# Nanobody edits at the surface of a GYD domain protein

The target is a GYD domain-containing protein from Alphaproteobacteria, and the sequence here may be a single domain of it. The site is a largely helical surface bordered by loops.

Target sequence: MATANYWLSFMVATERSAAKGVESLRRQSIYAAVQVFDSGYWDETTSFILFEADDDIDVVGKAVVAGLDSDLDLLILRKVSSASARYWGKVTQPTSLGGYVANIARLR

Starting nanobody (VHH): EVQLVESGGGLVQPGRSLTLSCAASGFSILYLSTGWYRQAPGKQRELVAAIHAGATKYADSVKGRFTISRDNAKNSIYLQMNSLRPEDTALYYCAAQSYLLGVTYWGQGTQVTVSS

Co-folded model of the target and the binder:
């Protein structure tokens, strides 16, 4: 299976989610998904992860957001090699985001 | 308090199938990366398969033959092993990784032996 380099950036709200739990658990779920793909990911800045994963951005995207709450949290995912990007969650200015990030689409 | 308990191992002939099960208790696997590892005599423990949500990873030697799955409601992880070969003989361990706590939980293992 081919792999590609990605970065993701996220915001996990401090509010509890009835369905997805407290902030720390929702944050952990992002790392749990990344760890399936890449045991050696880079995360030395806050809320930003560089990692290697499958070349299907939609598969990667669904995994990294699975433990998040779309009403509270948000995440941006970029495949470095192909300029593909997705946004998900409580993104209030998606048109503005699209002005800076080429080929970004909402994660379905 | 925290336990992972494997089951389903046994002695089988080459070409047959087995399903391994792993039940977690004392904690929820919902937010954890979980998987199966194996260790054959005289070898290092190796990843067989890992899963979280829709993300899966398999060792090259088992791709197309083994399938990992997880049932979050039952707090359980499964490994379907098809087309078993003698080289699949090993002690199989269930594992769950908590990034938040910085620990990995391990089961005690279930033996799979593939022999004619």
């Amino acid at each position: 299976m081919a792999t590609a380099n990605y970065w993701l950036s996220f915001m996990v709200a401090t509010e509890r989610s009835a369905a997805k739990g407290v902030e720390s658990l929702r944050r952990q779920s992002i790392y749990a998904a990344v760890q399936v793909f890449d045991s050696g990911y880079w995360d030395e800045t806050t809320s930003f992860i560089l990692f290697e994963a499958d070349d299907d951005i939609d598969v990667v995207g669904k995994a990294v957001v699975a433990g998040l709450d779309s009403d509270l949290d948000l995440l941006i995912l970029r495949k470095v090699s192909s300029a593909s990007a997705r946004y998900w969650g409580k993104v209030t200015q998606p048109t503005s985001l699209g002005g800076y990030v080429a080929n970004i689409a909402r994660l379905r | 308090e925290v336990q992972l308990v494997e089951s389903g191992g046994g002695l089988v002939q080459p070409g047959r199938s087995l399903t391994l099960s792993c039940a977690a208790s004392g904690f929820s696997i919902l937010y954890l990366s979980t998987g199966w590892y194996r260790q054959a005599p005289g070898k290092q423990r190796e990843l067989v398969a890992a899963i979280h949500a829709g993300a899966t990873k398999y060792a090259d030697s088992v791709k197309g033959r083994f399938t990992i799955s997880r049932d979050n409601a039952k707090n359980s992880i499964y490994l379907q092993m098809n087309s078993l070969r003698p080289e699949d003989t090993a002690l199989y361990y269930c594992a769950a990784q908590s990034y938040l706590l910085g620990v990995t939980y391990w089961g005690q293992g279930t033996q799979v032996t593939v022999s004619s």

Everything said here about binding, structures and outcomes alike, is computed rather than measured. Residues are numbered sequentially along each chain, not by an antibody scheme. Every edit is in the binder, and each round is compared with the reference, the best design so far. The first reference is the starting nanobody, which has no reliable placement on the target.

## The CDR1 and CDR3 loops

Round 1 makes Leu32Phe in CDR1, and the result is a predicted loss. A branched aliphatic side chain becomes a larger, flat ring. Neither version docks convincingly, so no contact explains the difference, and Leu32 stays.

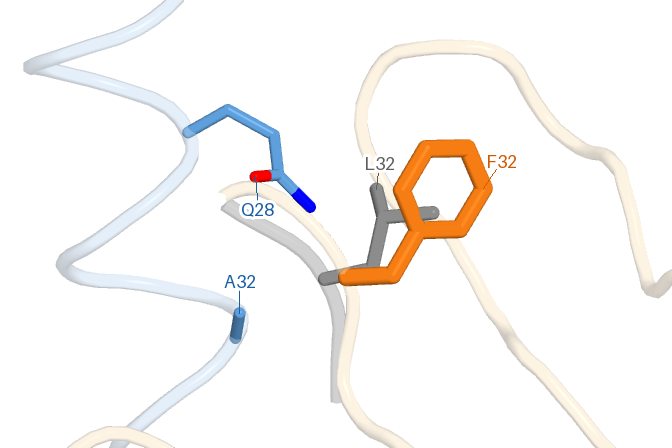
Leu32Phe near target Gln28 and Ala32, with the old side chain in gray, the new one in orange and target residues in blue. Throughout, dashed lines are the polar contacts of just the one model drawn; the text goes by what most predictions agree on, which may be fewer bonds.

Round 2, Tyr99Arg in CDR3, gives a predicted loss. The edit trades an aromatic ring for a long, flexible, positively charged side chain. The pose is uncertain before and after, so neither residue can be assigned a partner.

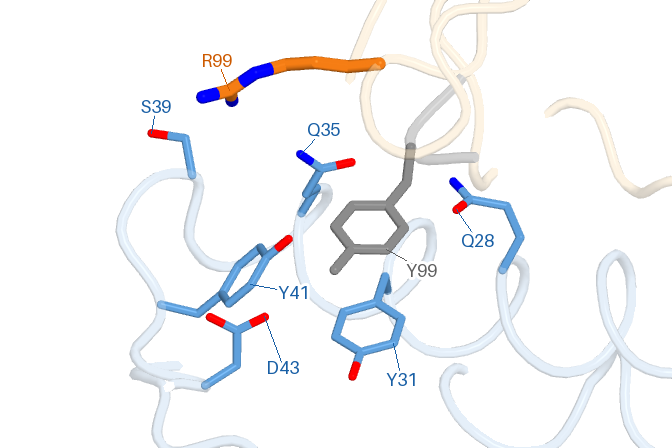
Tyr99Arg, with target Gln28, Tyr31, Gln35 and Asp43 among the residues drawn.

In round 3, Tyr31Thr in CDR1 brings a predicted loss. Threonine keeps a hydroxyl but holds it much closer to the backbone. The missing ring surface may matter, though the binder's placement is too doubtful to show how.

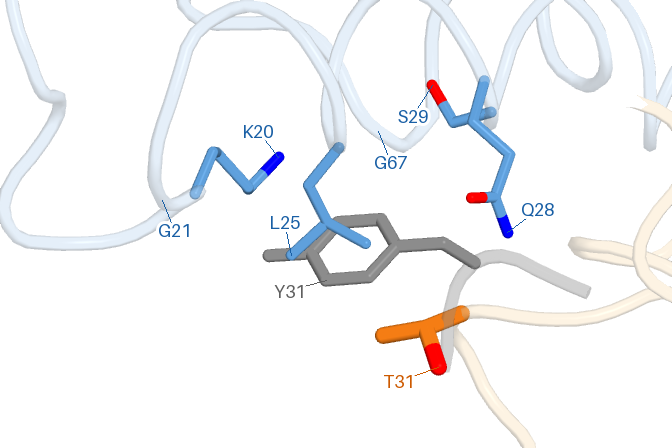
Binder edit Tyr31Thr beside target Lys20, Leu25, Gln28 and Ser29.

Round 4 tries Tyr99Phe and registers a predicted loss. Only the hydroxyl is removed, which suggests that the ring alone does not replace tyrosine here. There is no dependable pose against which to check that inference.

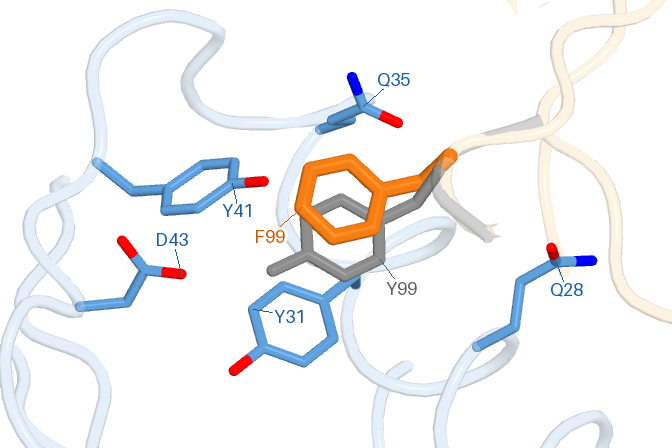
Tyr99Phe near target Gln28, Tyr31, Gln35, Tyr41 and Asp43.

## CDR2 and the neighbouring loops

Round 5 introduces Ile51Trp in CDR2, a predicted loss. This position usually points into a nanobody's own core, where a bulky indole could be hard to house. Contacts offer no explanation, since docking remains unresolved.

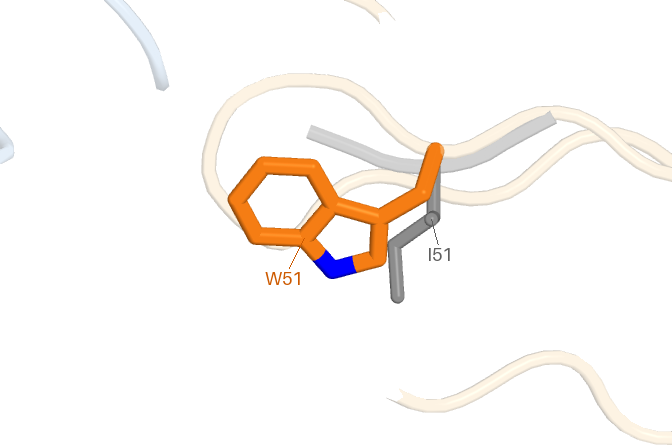
Ile51Trp, with the old binder laid onto the new pose and no target residue close enough to draw.

For round 6, Tyr31Gly + His52Ile yields a predicted loss. CDR1 gives up a whole side chain and gains backbone freedom, while CDR2 exchanges a polar ring for a branched hydrocarbon. The binder still finds no clear seat, and the two effects cannot be separated.

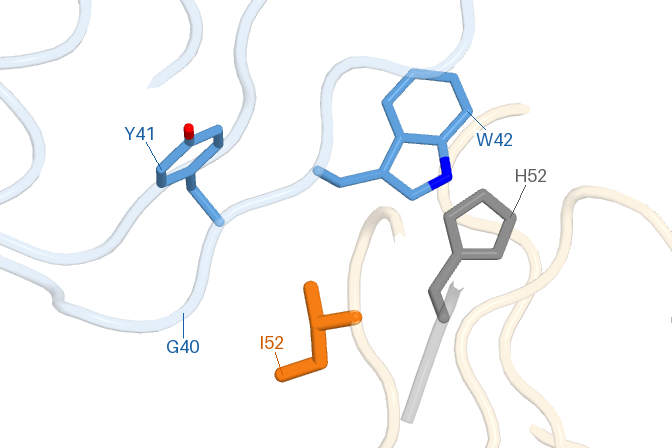
His52Ile near target Gly40, Tyr41 and Trp42, with the old binder laid onto the new pose.

Round 7 tests Tyr99Gln, and a predicted loss follows. Glutamine offers hydrogen bonding without a ring, and the pose stays ambiguous. With arginine and phenylalanine also falling short, position 99 may favor tyrosine's combination of ring and hydroxyl.

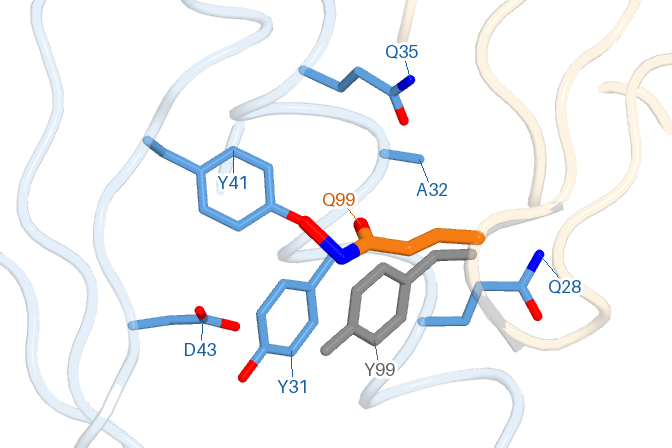
Tyr99Gln, with nearby target residues including Gln28, Tyr31, Ala32 and Gln35.

Round 8 combines Leu100Ile + Leu101Lys in CDR3 for a predicted loss. The first edit moves a branch point toward the backbone, and the second puts a charge in place of a hydrophobic group. Neither can be singled out, and no trustworthy contacts are available. The starting nanobody remains the reference.

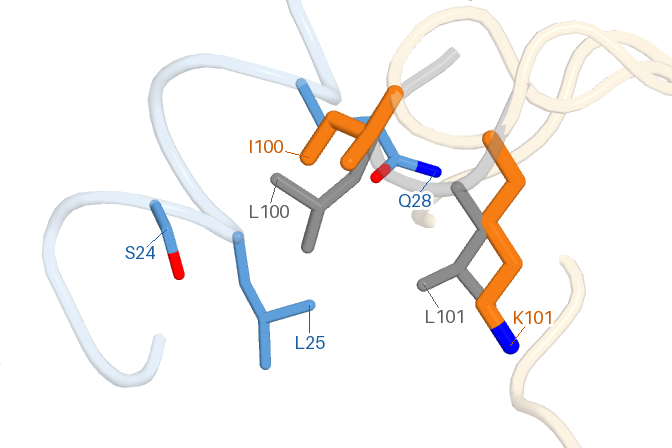
Leu100Ile + Leu101Lys beside target Ser24, Leu25 and Gln28.

## CDR2 and the base of CDR3

Round 9 makes Gly54Thr in CDR2, and the result is a predicted gain. The binder now takes a credible position, with Thr54 grazing Lys62 and Ala63 on a target helix. Such faint contact seems too little to explain the change. Threonine also restricts the backbone far more than glycine does, so it may steady the loop in a useful shape. The Gly54Thr design becomes the reference.

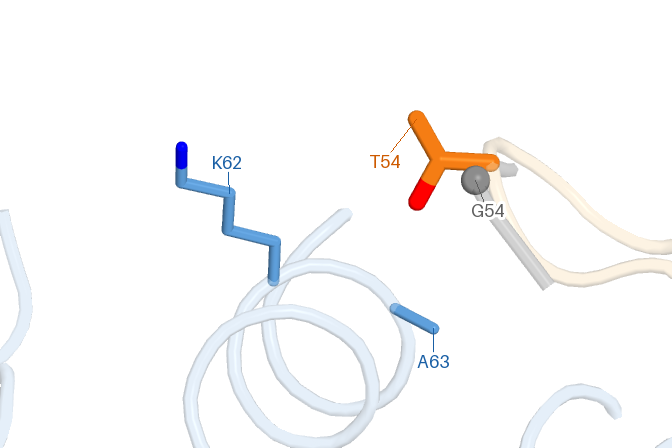
Gly54Thr next to target Lys62 and Ala63.

In round 10, Thr56Tyr in CDR2 leaves the prediction essentially level. Threonine only brushes target Val36, and the much larger tyrosine does no more. Position 56 probably lies at the rim, where an added ring finds little to cover. The reference keeps Thr56.

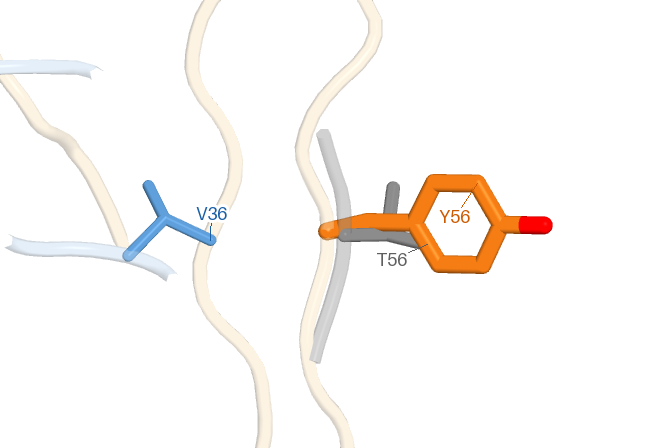
Thr56Tyr beside target Val36.

Round 11, Ile51Phe, produces a large predicted loss. Ile51 has only marginal contact with target Val36, yet with phenylalanine the binder no longer docks reliably. Both aromatic replacements tried here lose, which suggests that isoleucine supports the shape of CDR2 and that a ring disturbs it. Ile51 is retained.

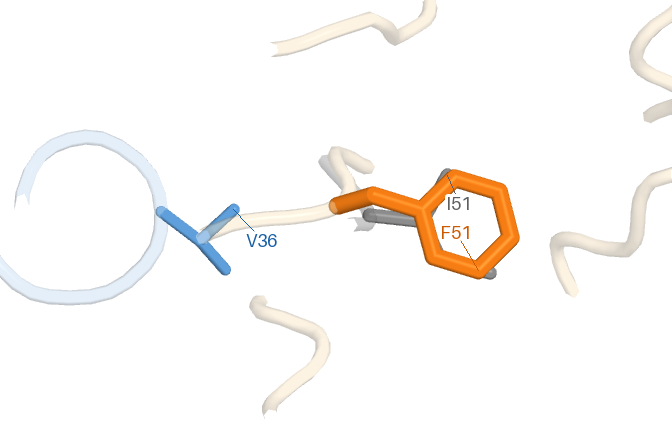
Ile51Phe near target Val36, with the variant laid onto the earlier design's pose.

Round 12 combines Thr56Ile + Gln97Ser for a predicted gain. Ile56 skims target Val36 just as threonine does. At the base of CDR3, Gln97 makes only glancing contact with target Gln35, whereas Ser97 hydrogen-bonds to it. Binder Ser33 in CDR1 also comes to rest against Gln35.

The shorter serine plausibly leaves room for the target's amide while offering it a hydroxyl partner. The contact changes centre on that amide, but neither edit is tested alone, so the credit belongs to the pair. Both join Gly54Thr in the reference.

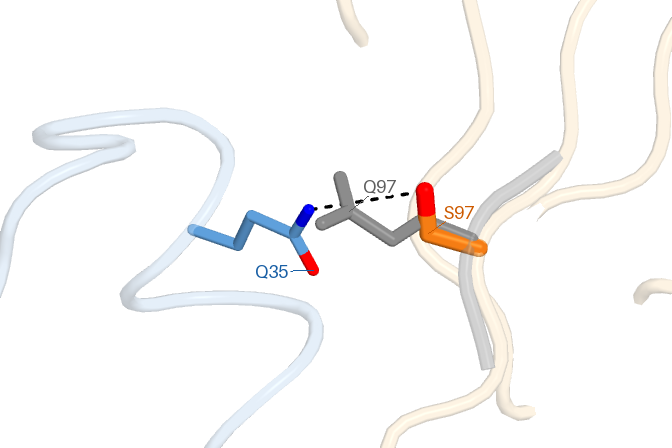
Gln97Ser beside target Gln35.

## CDR1 and CDR2 along the target helix

Round 13 tries Tyr31Ala + Lys57Tyr, and a large predicted loss follows. In the reference, binder Tyr31 lies against target Leu25 and Gln28 and hydrogen-bonds to the backbone of target Lys20, while its own backbone bonds to Gln28. Binder Lys57 in CDR2 rests on target Val36 and hydrogen-bonds to the backbone of target Phe37.

The variant has no dependable pose. Alanine lacks tyrosine's reach, and a rigid ring is a poor mimic of lysine's flexible chain and terminal amine. The original residues may anchor opposite ends of the site, though either edit could account for the loss. Neither is carried forward.

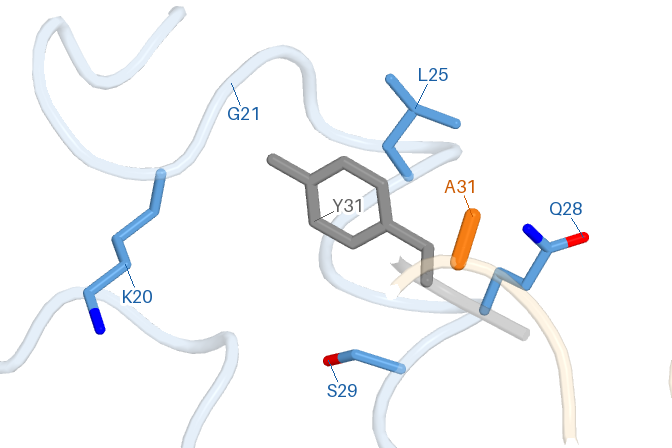
Binder edit Tyr31Ala near target Lys20, Leu25, Gln28 and Ser29, with the variant laid onto the earlier design's pose.

Round 14 introduces Ser33Leu in CDR1, a predicted loss. Serine sits against target Ala32 and Gln35, and leucine keeps both while extending to target Val36. Elsewhere, however, binder Tyr31 loses its packing against target Gln28, binder Ala50 parts from Val36, and the hydrogen bond from binder Ser97 to Gln35 disappears.

The larger side chain appears to act as a wedge, adding contact for itself at its neighbours' expense. An edit therefore has to be judged across the whole interface. Ser33 stays.

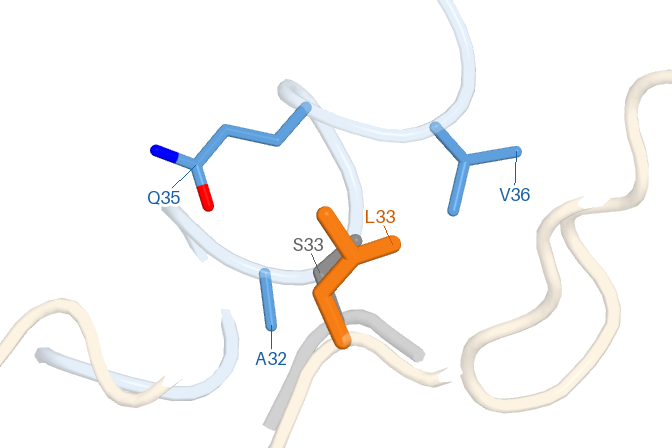
Ser33Leu with target Ala32, Gln35 and Val36.

In round 15, His52Phe in CDR2 brings a predicted gain. Histidine covers target Ala32 and Ala33, and phenylalanine covers these along with target Ser29. Binder Tyr31 shifts its packing from target Gln28 to Ser29, while keeping its backbone hydrogen bond to Gln28.

Small side chains leave this stretch of helix flat and largely nonpolar. A phenyl ring probably suits it better than histidine, whose nitrogens are costly to bury without partners. His52Phe enters the reference.

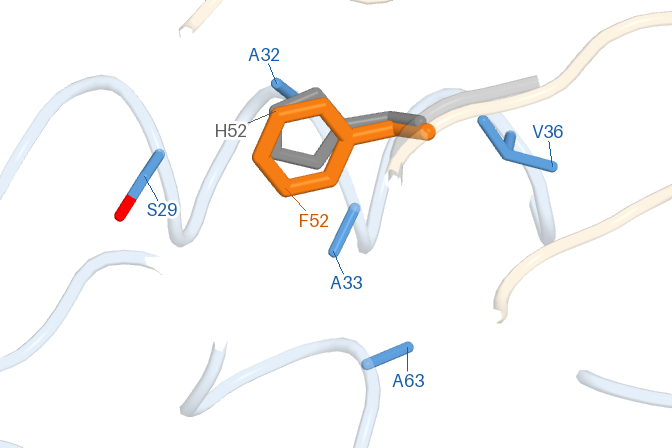
His52Phe among target Ser29, Ala32, Ala33, Val36 and Ala63.

Round 16, Ser33Tyr + Lys57Val, gives a large predicted loss. In the reference, Ser33 fits against target Ala32 and Gln35, and Lys57 engages target Val36 and the Phe37 backbone. The variant cannot be placed with any assurance.

Tyrosine may crowd position 33, as leucine seems to, and valine has no side-chain donor to replace lysine's amine. Lys57 is never edited alone, so its share of the loss is unknown. The reference is unchanged.

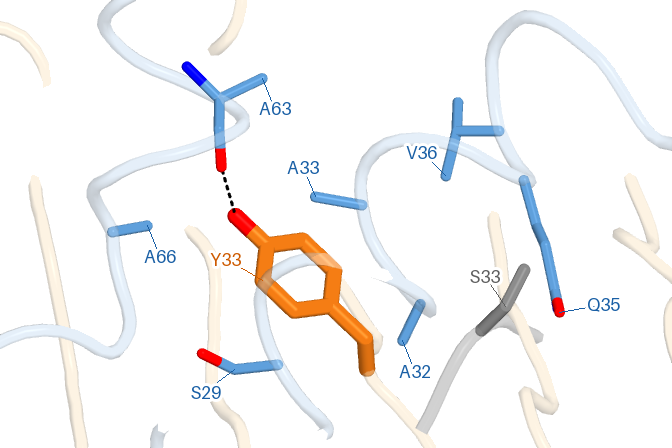
Ser33Tyr, with surrounding target residues including Ala32, Ala33, Gln35 and Val36.

## The interface as a whole

The best design is the reference from round 15, carrying His52Phe + Gly54Thr + Thr56Ile + Gln97Ser. It shows a large predicted gain over the start, and its interface is modelled with moderate confidence.

Final nanobody: EVQLVESGGGLVQPGRSLTLSCAASGFSILYLSTGWYRQAPGKQRELVAAIFATAIKYADSVKGRFTISRDNAKNSIYLQMNSLRPEDTALYYCAASSYLLGVTYWGQGTQVTVSS

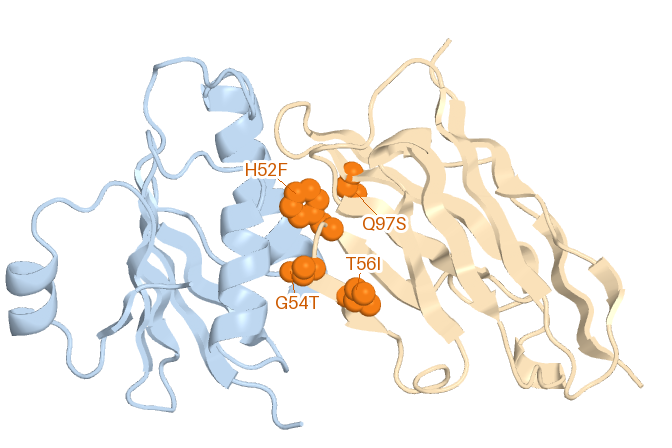
The whole final complex, with the target in pale blue, the binder in pale orange and side chains that differ from the start as orange spheres.

The predictions favor a binder that lies closely along the target helix from Leu25 to Phe37. At the centre, they favor a nonpolar ring at binder position 52, over target Ser29, Ala32 and Ala33. Small side chains complete this patch: binder Ser33 against target Ala32 and Gln35, binder Ala50 against target Val36, and binder Ser97 hydrogen-bonded to Gln35.

At the ends of the site, the favored design keeps binder Tyr31 and Lys57, long side chains that combine packing with a hydrogen bond to the target backbone. In CDR3, binder Tyr99 meets target Tyr31, while binder Ser98 and the backbone of binder Leu100 hydrogen-bond to target Gln28. Within CDR2, the predictions prefer threonine to glycine at 54 and isoleucine to an aromatic at 51, perhaps for loop shape, whereas position 56 appears tolerant.

The same predictions argue against bulk at binder position 33, rings at 51, and giving up the tyrosines at 31 and 99. They also discourage replacing Lys57, though that caution rests only on paired edits.